Student: The target is the RNA polymerase sigma-70 ECF-like HTH domain-containing protein from Phycisphaerales, and the binder is a 68-residue minibinder.
Target sequence: MGVEDTAARAERLYDQIKAIAIKAMTNERPDHTLQPTAVASEAFLRLSEHRDSWDSDEHFMFAVVSTVRRVLVDYAKRRGRLKRGGGWVRVEFPDHAEQPTAFDVLVLDDLLQQLAERDREAAVVFEATVFGGMNDQRIAMIMDRDEDEIRRIRRRARAWLASMLSQVS
Starting binder: EDYTAEDYPKNPEKNRRLIEKMKKYFPSKEAMKRYLLWLLPTLSDGPNEEEIEAFIRIIDSFAELWDE

Modelled complex:
Amino acid sequence: MGVEDTAARAERLYDQIKAIAIKAMTNERPDHTLQPTAVASEAFLRLSEHRDSWDSDEHFMFAVVSTVRRVLVDYAKRRGRLKRGGGWVRVEFPDHAEQPTAFDVLVLDDLLQQLAERDREAAVVFEATVFGGMNDQRIAMIMDRDEDEIRRIRRRARAWLASMLSQVS
Amino acid sequence: EDYTAEDYPKNPEKNRRLIEKMKKYFPSKEAMKRYLLWLLPTLSDGPNEEEIEAFIRIIDSFAELWDE
Repeated sequence: MGVEDTAARAERLYDQIKAIAIKAMTNERPDHTLQPTAVASEAFLRLSEHRDSWDSDEHFMFAVVSTVRRVLVDYAKRRGRLKRGGGWVRVEFPDHAEQPTAFDVLVLDDLLQQLAERDREAAVVFEATVFGGMNDQRIAMIMDRDEDEIRRIRRRARAWLASMLSQVS
Repeated sequence: EDYTAEDYPKNPEKNRRLIEKMKKYFPSKEAMKRYLLWLLPTLSDGPNEEEIEAFIRIIDSFAELWDE
């Protein structure tokens, strides 16, 4: 099979794109006007505007992860501006079991920006793991790296996060 | 073998800036702790009980800054 254009690939992988959007939105405050299908459609539009073809399904899904995050960040920023004149609104977690999978996209975006300033590869792997739910094997295929290298990079991201949380004695 | 927090310089100003942002994002200390307990293990290779307890200690220590 040759390289698909973005529209054909997005149609074939729609359920996976929607699944990423649904997972990402479980961490957001409920908003009856923002639906997973709307997020998936916006992500599709942005991907189509910037690239005509992709090397693989895995490569495409990596770009989908990043694009969905950016759509949600833009939405959260717009909502904050409408409600607070440019301030950010606190995101309440939904009522949930003791092991929540929810996370705040604004917190993730802020952590990713800080990490990227010091260690761009770690930030890429951080996003793919935490937001995208990708394992090391999948990330390695996308980045054309050894799985062991991805594991080490992911562990660097974990160490960085732990350092951000650790108190100085 | 393993990367740890000691591989990165500690900075008390970093902790204070981060907790200030967390207070902006979360309605309570408990909400923040639950989020971090999800986030930190997600970057691990299927953390065992001992690793989870270590994450809890780091998160609890960080959460003390919330009340300051």
All the structures and binding effects we discuss are computed predictions; none has been measured.

Student: The first candidate carries F26W. Binder F26 sits in the loop after helix 1 and only grazes target V107. What does a larger aromatic do there?

Tutor: It is predicted to diminish binding, so F26 stays. W26 actually reaches more of the target, lying against both D104 and V107. The contacts therefore don't explain the loss; more touching isn't automatically better.

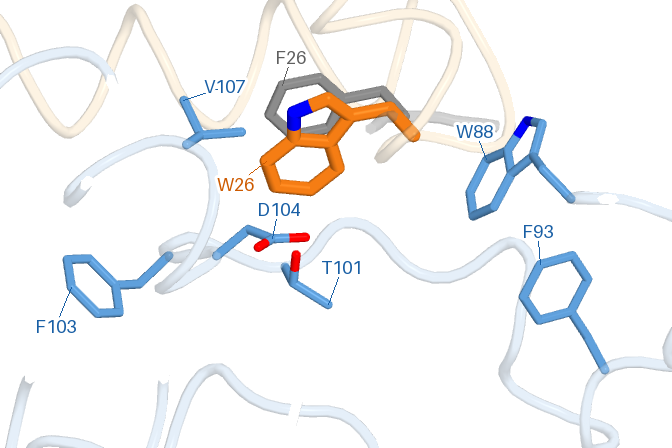
Close-up of F26W, with the old side chain in gray, the new one in orange and target residues, including D104 and V107, in blue. Dashes in these pictures mark polar contacts in a single prediction; the description keeps to bonds found in a majority of the models.

Student: Next come four mutations together: Y8H, L40M, L43R and E64D. Loop residue Y8 hydrogen-bonds to the backbone of target R156 and lies against A159, W160 and S163. In helix 2, L40 meets L161, while L43 nestles among F126, T129, V130, R154 and R158. E64, in helix 3, has only slight contact with Q167.

Tutor: This candidate is expected to reduce affinity severely, and the model no longer places the binder reliably. The current lead is still the starting design. One plausible contributor is L43R, which brings a positive charge towards target arginines, but the four changes can't be separated.

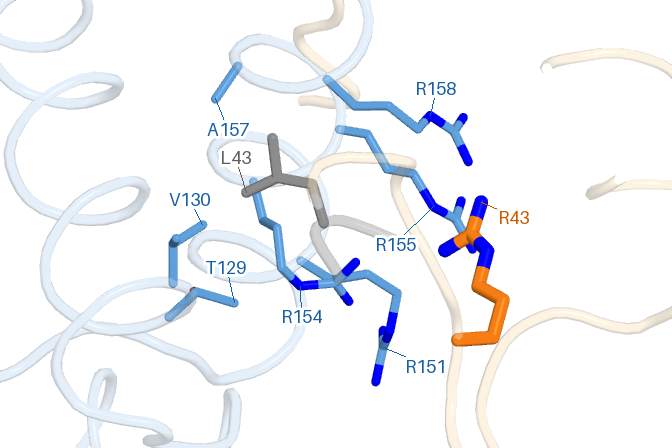
Close-up of L43R laid onto the earlier design's pose, near target residues V130, R154 and R158.

Student: Another set of four: Y25F, F26N, T42V and E51H. Y25, in helix 1, rests on target L106 and V107, and F26 grazes V107. T42, in helix 2, touches V130, and E51, in helix 3, is just within reach of R158.

Tutor: Binding is predicted to diminish greatly, again without a dependable pose, and none of the four is kept. F26N replaces an aromatic ring with a polar group beside V107, which may hurt, but nothing here isolates it.

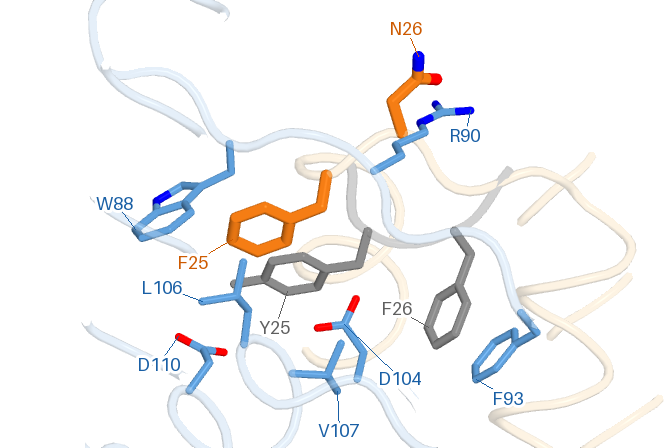
Close-up of Y25F and F26N laid onto the earlier design's pose, near target residues L106, V107 and D110.

Student: Now a single mutation, W38R. W38 is in helix 2, with its ring against target V130. Is giving up that nonpolar contact for a charge sensible?

Tutor: Here it is predicted to boost binding, and W38R becomes part of the current lead. R38 forms a salt bridge with target D104. The likely reason is charge: a positive side chain suits an acidic neighbor, and that seems to outweigh the lost tryptophan contact.

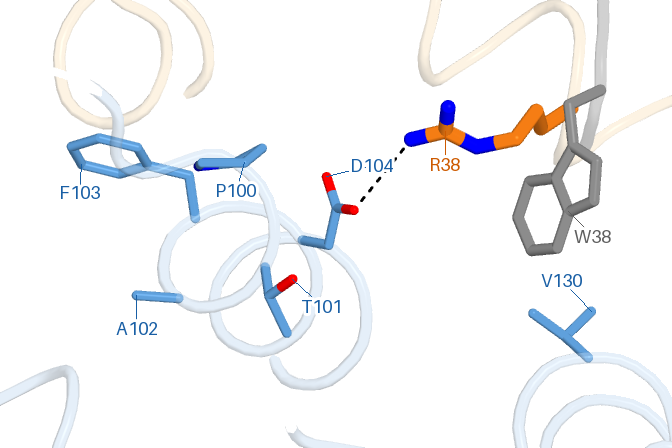
Close-up of W38R, near target residues D104 and V130.

Student: On top of R38, the next candidate adds Y3E, P12S, I58Y and S61L. Loop residue Y3 lies against target R156, and P12, at helix 1, against V168. In helix 3, I58 meets L165, and S61 makes a backbone hydrogen bond to Q167.

Tutor: Affinity is expected to fall steeply, so the lead is unchanged. E3 still meets R156, but S12 has only a faint contact with Q167, and Y58 and L61 have no lasting contact at all. The whole binder shifts, and N15 trades its hydrogen bonds to the backbone of M164 and S166 for one to Q114. Losing the helix 3 contacts may matter, though no single mutation can be blamed.

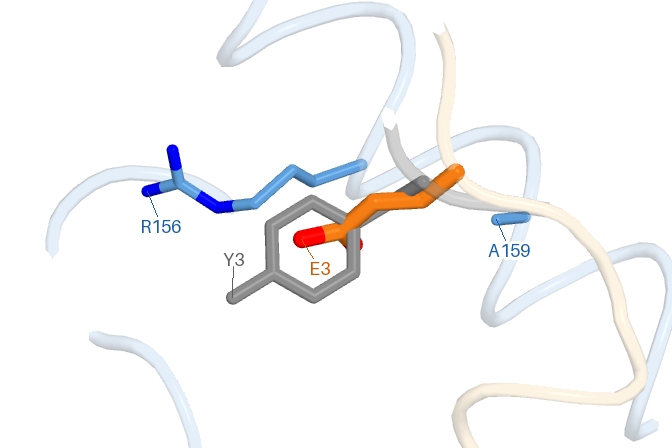
Close-up of Y3E, near target residues R156 and A159.

Student: What about P27K alone? P27 is in the loop after helix 1 and has no steady contact with the target.

Tutor: Predicted binding hardly moves, and P27 is retained. K27 finds no steady partner either, which fits the flat result.

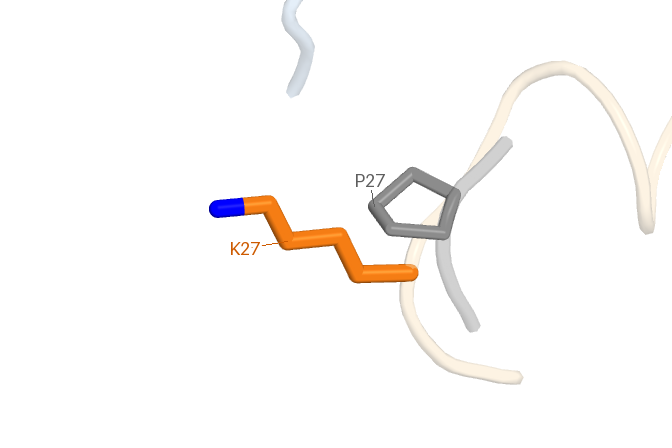
Close-up of P27K, where no target residue is close enough to be drawn.

Student: Then K21R, Y25L, F26I and L39A arrive together. In helix 1, K21 pairs with target D110 in a salt bridge, and Y25 now lies against F103, L106 and V107. F26 meets V107, and L39, in helix 2, meets V130 and L161.

Tutor: This one is predicted to diminish binding drastically, and no trustworthy pose emerges. The lead keeps all four original residues. K21R preserves the charge, whereas the other three remove aromatic rings or nonpolar bulk, so a poorer fit against the greasy surface is a reasonable suspicion, not an isolated cause.

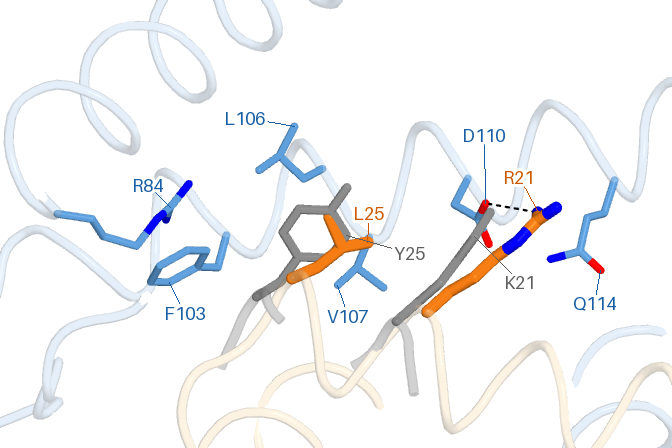
Close-up of Y25L and K21R, near target residues F103, L106, V107 and D110.

Student: The next four are D2E, Y3F, N15Q and F55Y. D2 has slight contact with target R152 and R155, and Y3 lies against R156. N15, in helix 1, hydrogen-bonds to the backbone of M164 and S166, while F55, in helix 3, covers part of R158.

Tutor: Together they are expected to enhance affinity, and all four enter the current lead. E2 forms salt bridges with R155 and R158, F3 keeps the R156 contact, and Q15 also reaches the backbone of L165. On the other side of the ledger, Y55 touches R158 only lightly and S44 loses its hydrogen bond there. The longer acid and amide may help by reaching further, but the gain belongs to the group.

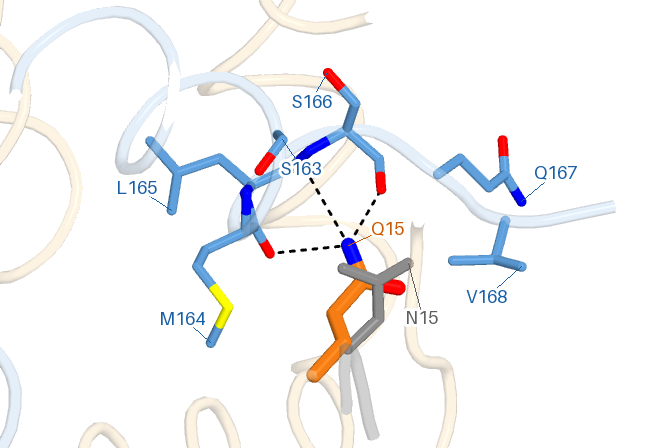
Close-up of N15Q, near target residues M164, L165 and S166.

Student: P27K returns, this time on the updated lead. P27 still has no steady target contact. Does the earlier answer carry over?

Tutor: It doesn't: the same mutation is now predicted to diminish binding greatly, with no reliable placement, so P27 stays. Since P27 wasn't touching the target, the contacts offer no explanation. A mutation's predicted effect can depend on the design around it.

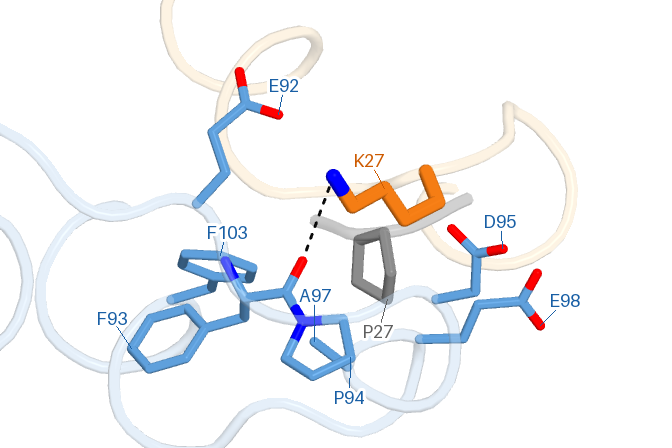
Close-up of P27K on the updated lead, near target residues F93, D95, E98 and F103.

Student: F3P is tried alone. F3, in the N-terminal loop, lies against target R156.

Tutor: Predicted binding is essentially unchanged, and F3 remains in the lead. P3 touches both R155 and R156. Elsewhere, Q15 gains a hydrogen bond to the backbone of Q167, while S44 loses its backbone hydrogen bond to R154. An aromatic ring doesn't seem essential at position 3.

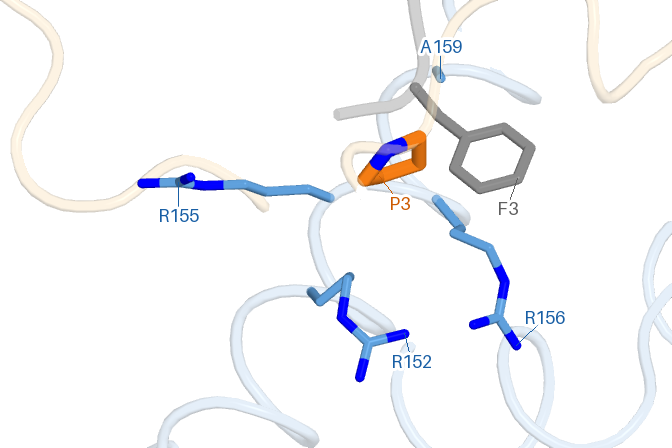
Close-up of F3P, near target residues R155 and R156.

Student: Now F62R, also alone. F62 is in helix 3, against target L165.

Tutor: That is expected to reduce affinity dramatically, and the model loses its confident placement. F62 stays. The likely problem is putting a charged side chain where a nonpolar ring met a leucine.

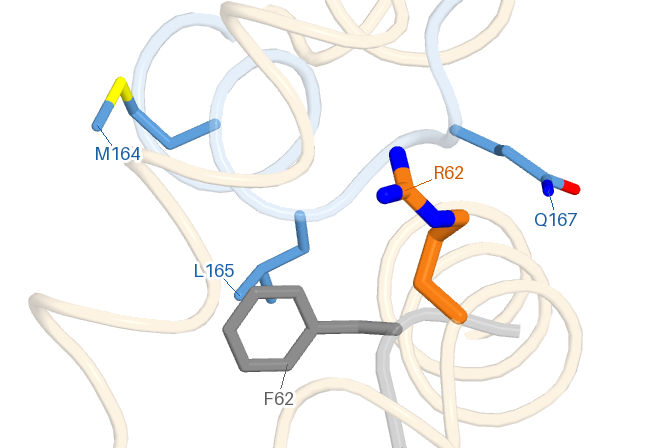
Close-up of F62R laid onto the earlier design's pose, near target residues M164, L165 and Q167.

Student: E1N, L43I, Y55F and I58L look gentle. E1 grazes target R152. L43 meets F126, T129, V130, R154 and R158, and its backbone hydrogen-bonds to R154. Y55 has light contact with R158, and I58 lies against L165.

Tutor: Gentle or not, the set is predicted to diminish binding severely, with no dependable pose, and the lead doesn't change. Y55F merely restores the starting residue, and L43I and I58L stay nonpolar. The contacts don't reveal which change, or which combination, is responsible.

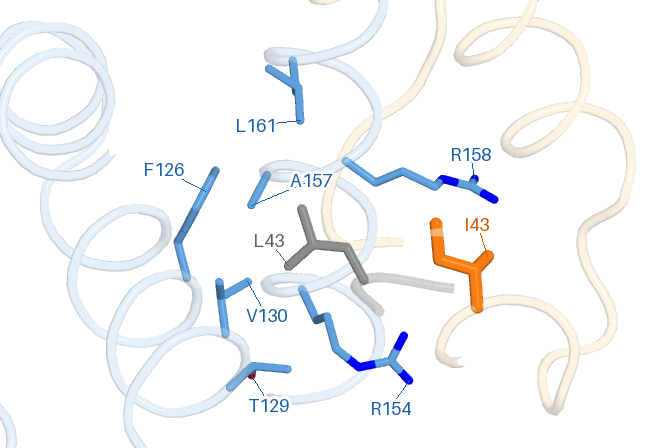
Close-up of L43I laid onto the earlier design's pose, near target residues F126, V130, R154 and R158.

Student: F3P comes back with T42S. F3 still touches target R156, and T42, in helix 2, lies against V130.

Tutor: There is next to no predicted change, so neither is adopted. P3 again meets R155 and R156, while S42 has only light contact with T129 and V130. E2 loses its salt bridge with R158, but new hydrogen bonds appear, including one from S44 to R158. Gains and losses may roughly cancel.

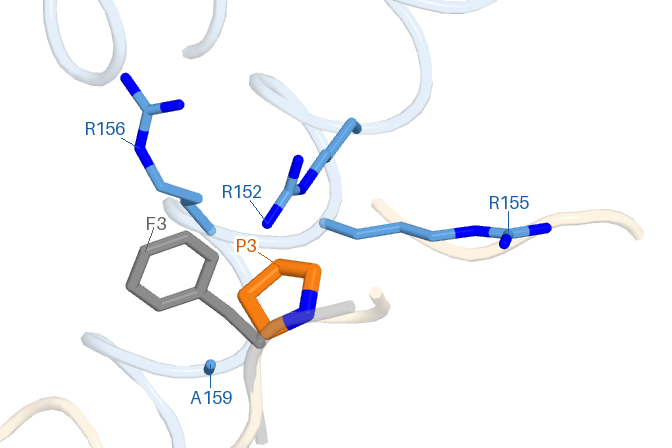
Close-up of F3P in the candidate that also carries T42S, near target residues R155 and R156.

Student: Next, E2V with Q15R. E2 holds salt bridges to target R155 and R158, and Q15 hydrogen-bonds to the backbone of M164, L165 and S166.

Tutor: Predicted binding stays about level, and the lead keeps E2 and Q15. V2 only skims R158, but R15 still hydrogen-bonds to the backbone of L165 and S166 and also lies against Q167. Those contacts may compensate for the lost salt bridges; the pair can't tell us what either does alone.

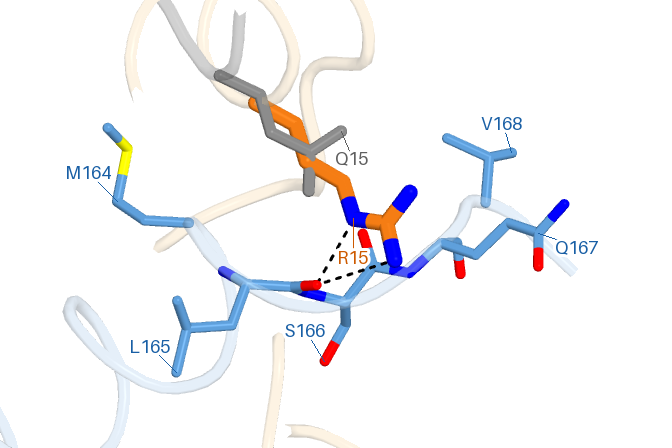
Close-up of Q15R, near target residues L165, S166 and Q167.

Student: Four more: E2K, L40H, D45L and F62H. E2 pairs with target R155 and R158, L40 meets L161, and F62 meets L165. Loop residue D45 forms salt bridges with R154 and R155, although target D136, also acidic, is nearby.

Tutor: Affinity is expected to drop heavily, with no reliable pose, and all four are left out. Two acids facing target arginines disappear, one replaced by a positive charge. That is a likely contributor, but the polar swaps at 40 and 62 came along too.

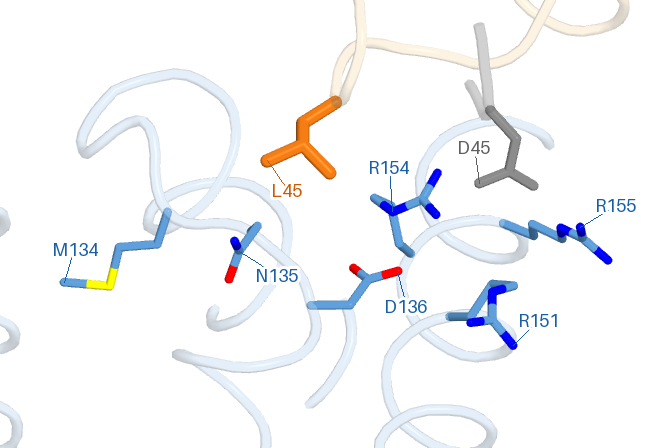
Close-up of D45L laid onto the earlier design's pose, near target residues D136, R154 and R155.

Student: F3P appears once more, now with P41E. F3 touches target R156, and P41, in helix 2, has no steady target contact.

Tutor: This pair is predicted to boost binding, and both mutations join the lead. P3 meets R155 and R156; E41 still touches nothing. P9 gains contact with R118 and L43 with A157, while E2 loses its R158 salt bridge. F3P alone made little difference, so P41E seems to matter, by itself or alongside P3, but the contacts don't show how.

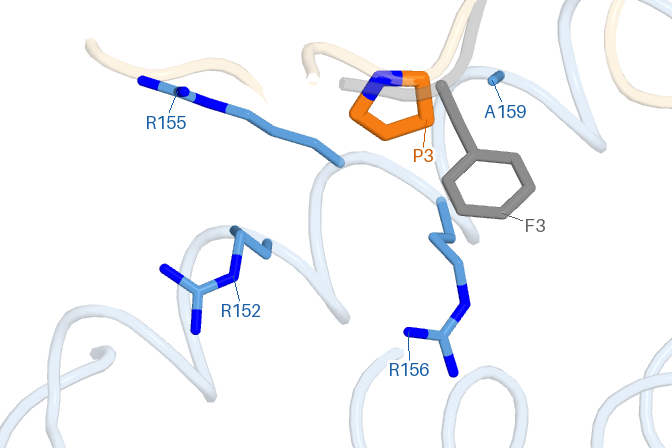
Close-up of F3P in the candidate that also carries P41E, near target residues R155 and R156.

Student: So which design finishes as the overall best?

Tutor: That last one, carrying D2E, Y3P, N15Q, W38R, P41E and F55Y. It is predicted to bind far better than the starting design.
Final binder: EEPTAEDYPKNPEKQRRLIEKMKKYFPSKEAMKRYLLRLLETLSDGPNEEEIEAYIRIIDSFAELWDE

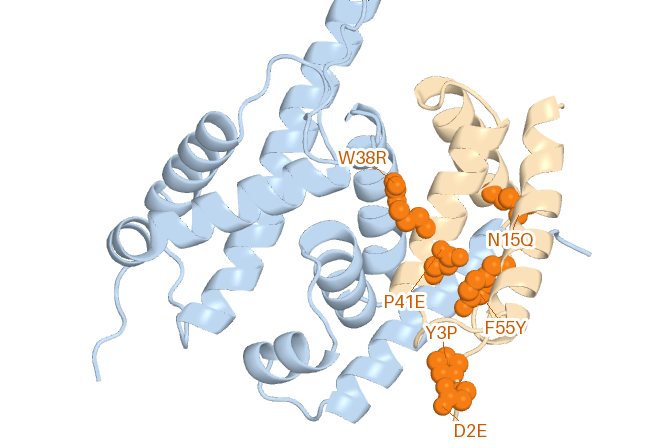
The whole final complex, with the target in pale blue, the binder in pale orange and the side chains that differ from the start as orange spheres.

Student: What, then, does this target want from a binder?

Tutor: The predictions favor nonpolar side chains over its greasy patches: Y25 and F26 near V107, L39, L40 and L43 around V130 and L161, and I58 and F62 on L165. The clearest warning is F62R, which fails alone. Replacements at 25, 39, 40, 43 and 58 failed only in groups, so their individual importance is less certain. At 26, even tryptophan is predicted to be worse.

Charge should be matched. R38 opposite target D104 has the best support, since W38R was tested alone, and K21 pairs with D110. Near the target's arginines, D45 and E2 supply acid, though E2V with Q15R cost almost nothing, so E2 may be replaceable. Avoid adding positive charge there.

Position 15 favors a polar side chain that can reach the backbone around L165 and S166; asparagine, glutamine and arginine all do so. Position 3 is tolerant: phenylalanine and proline score alike when swapped alone. Finally, don't treat positions without contacts as free. P27K goes from neutral to very harmful as the design changes, and P41E arrives with a gain its contacts can't explain.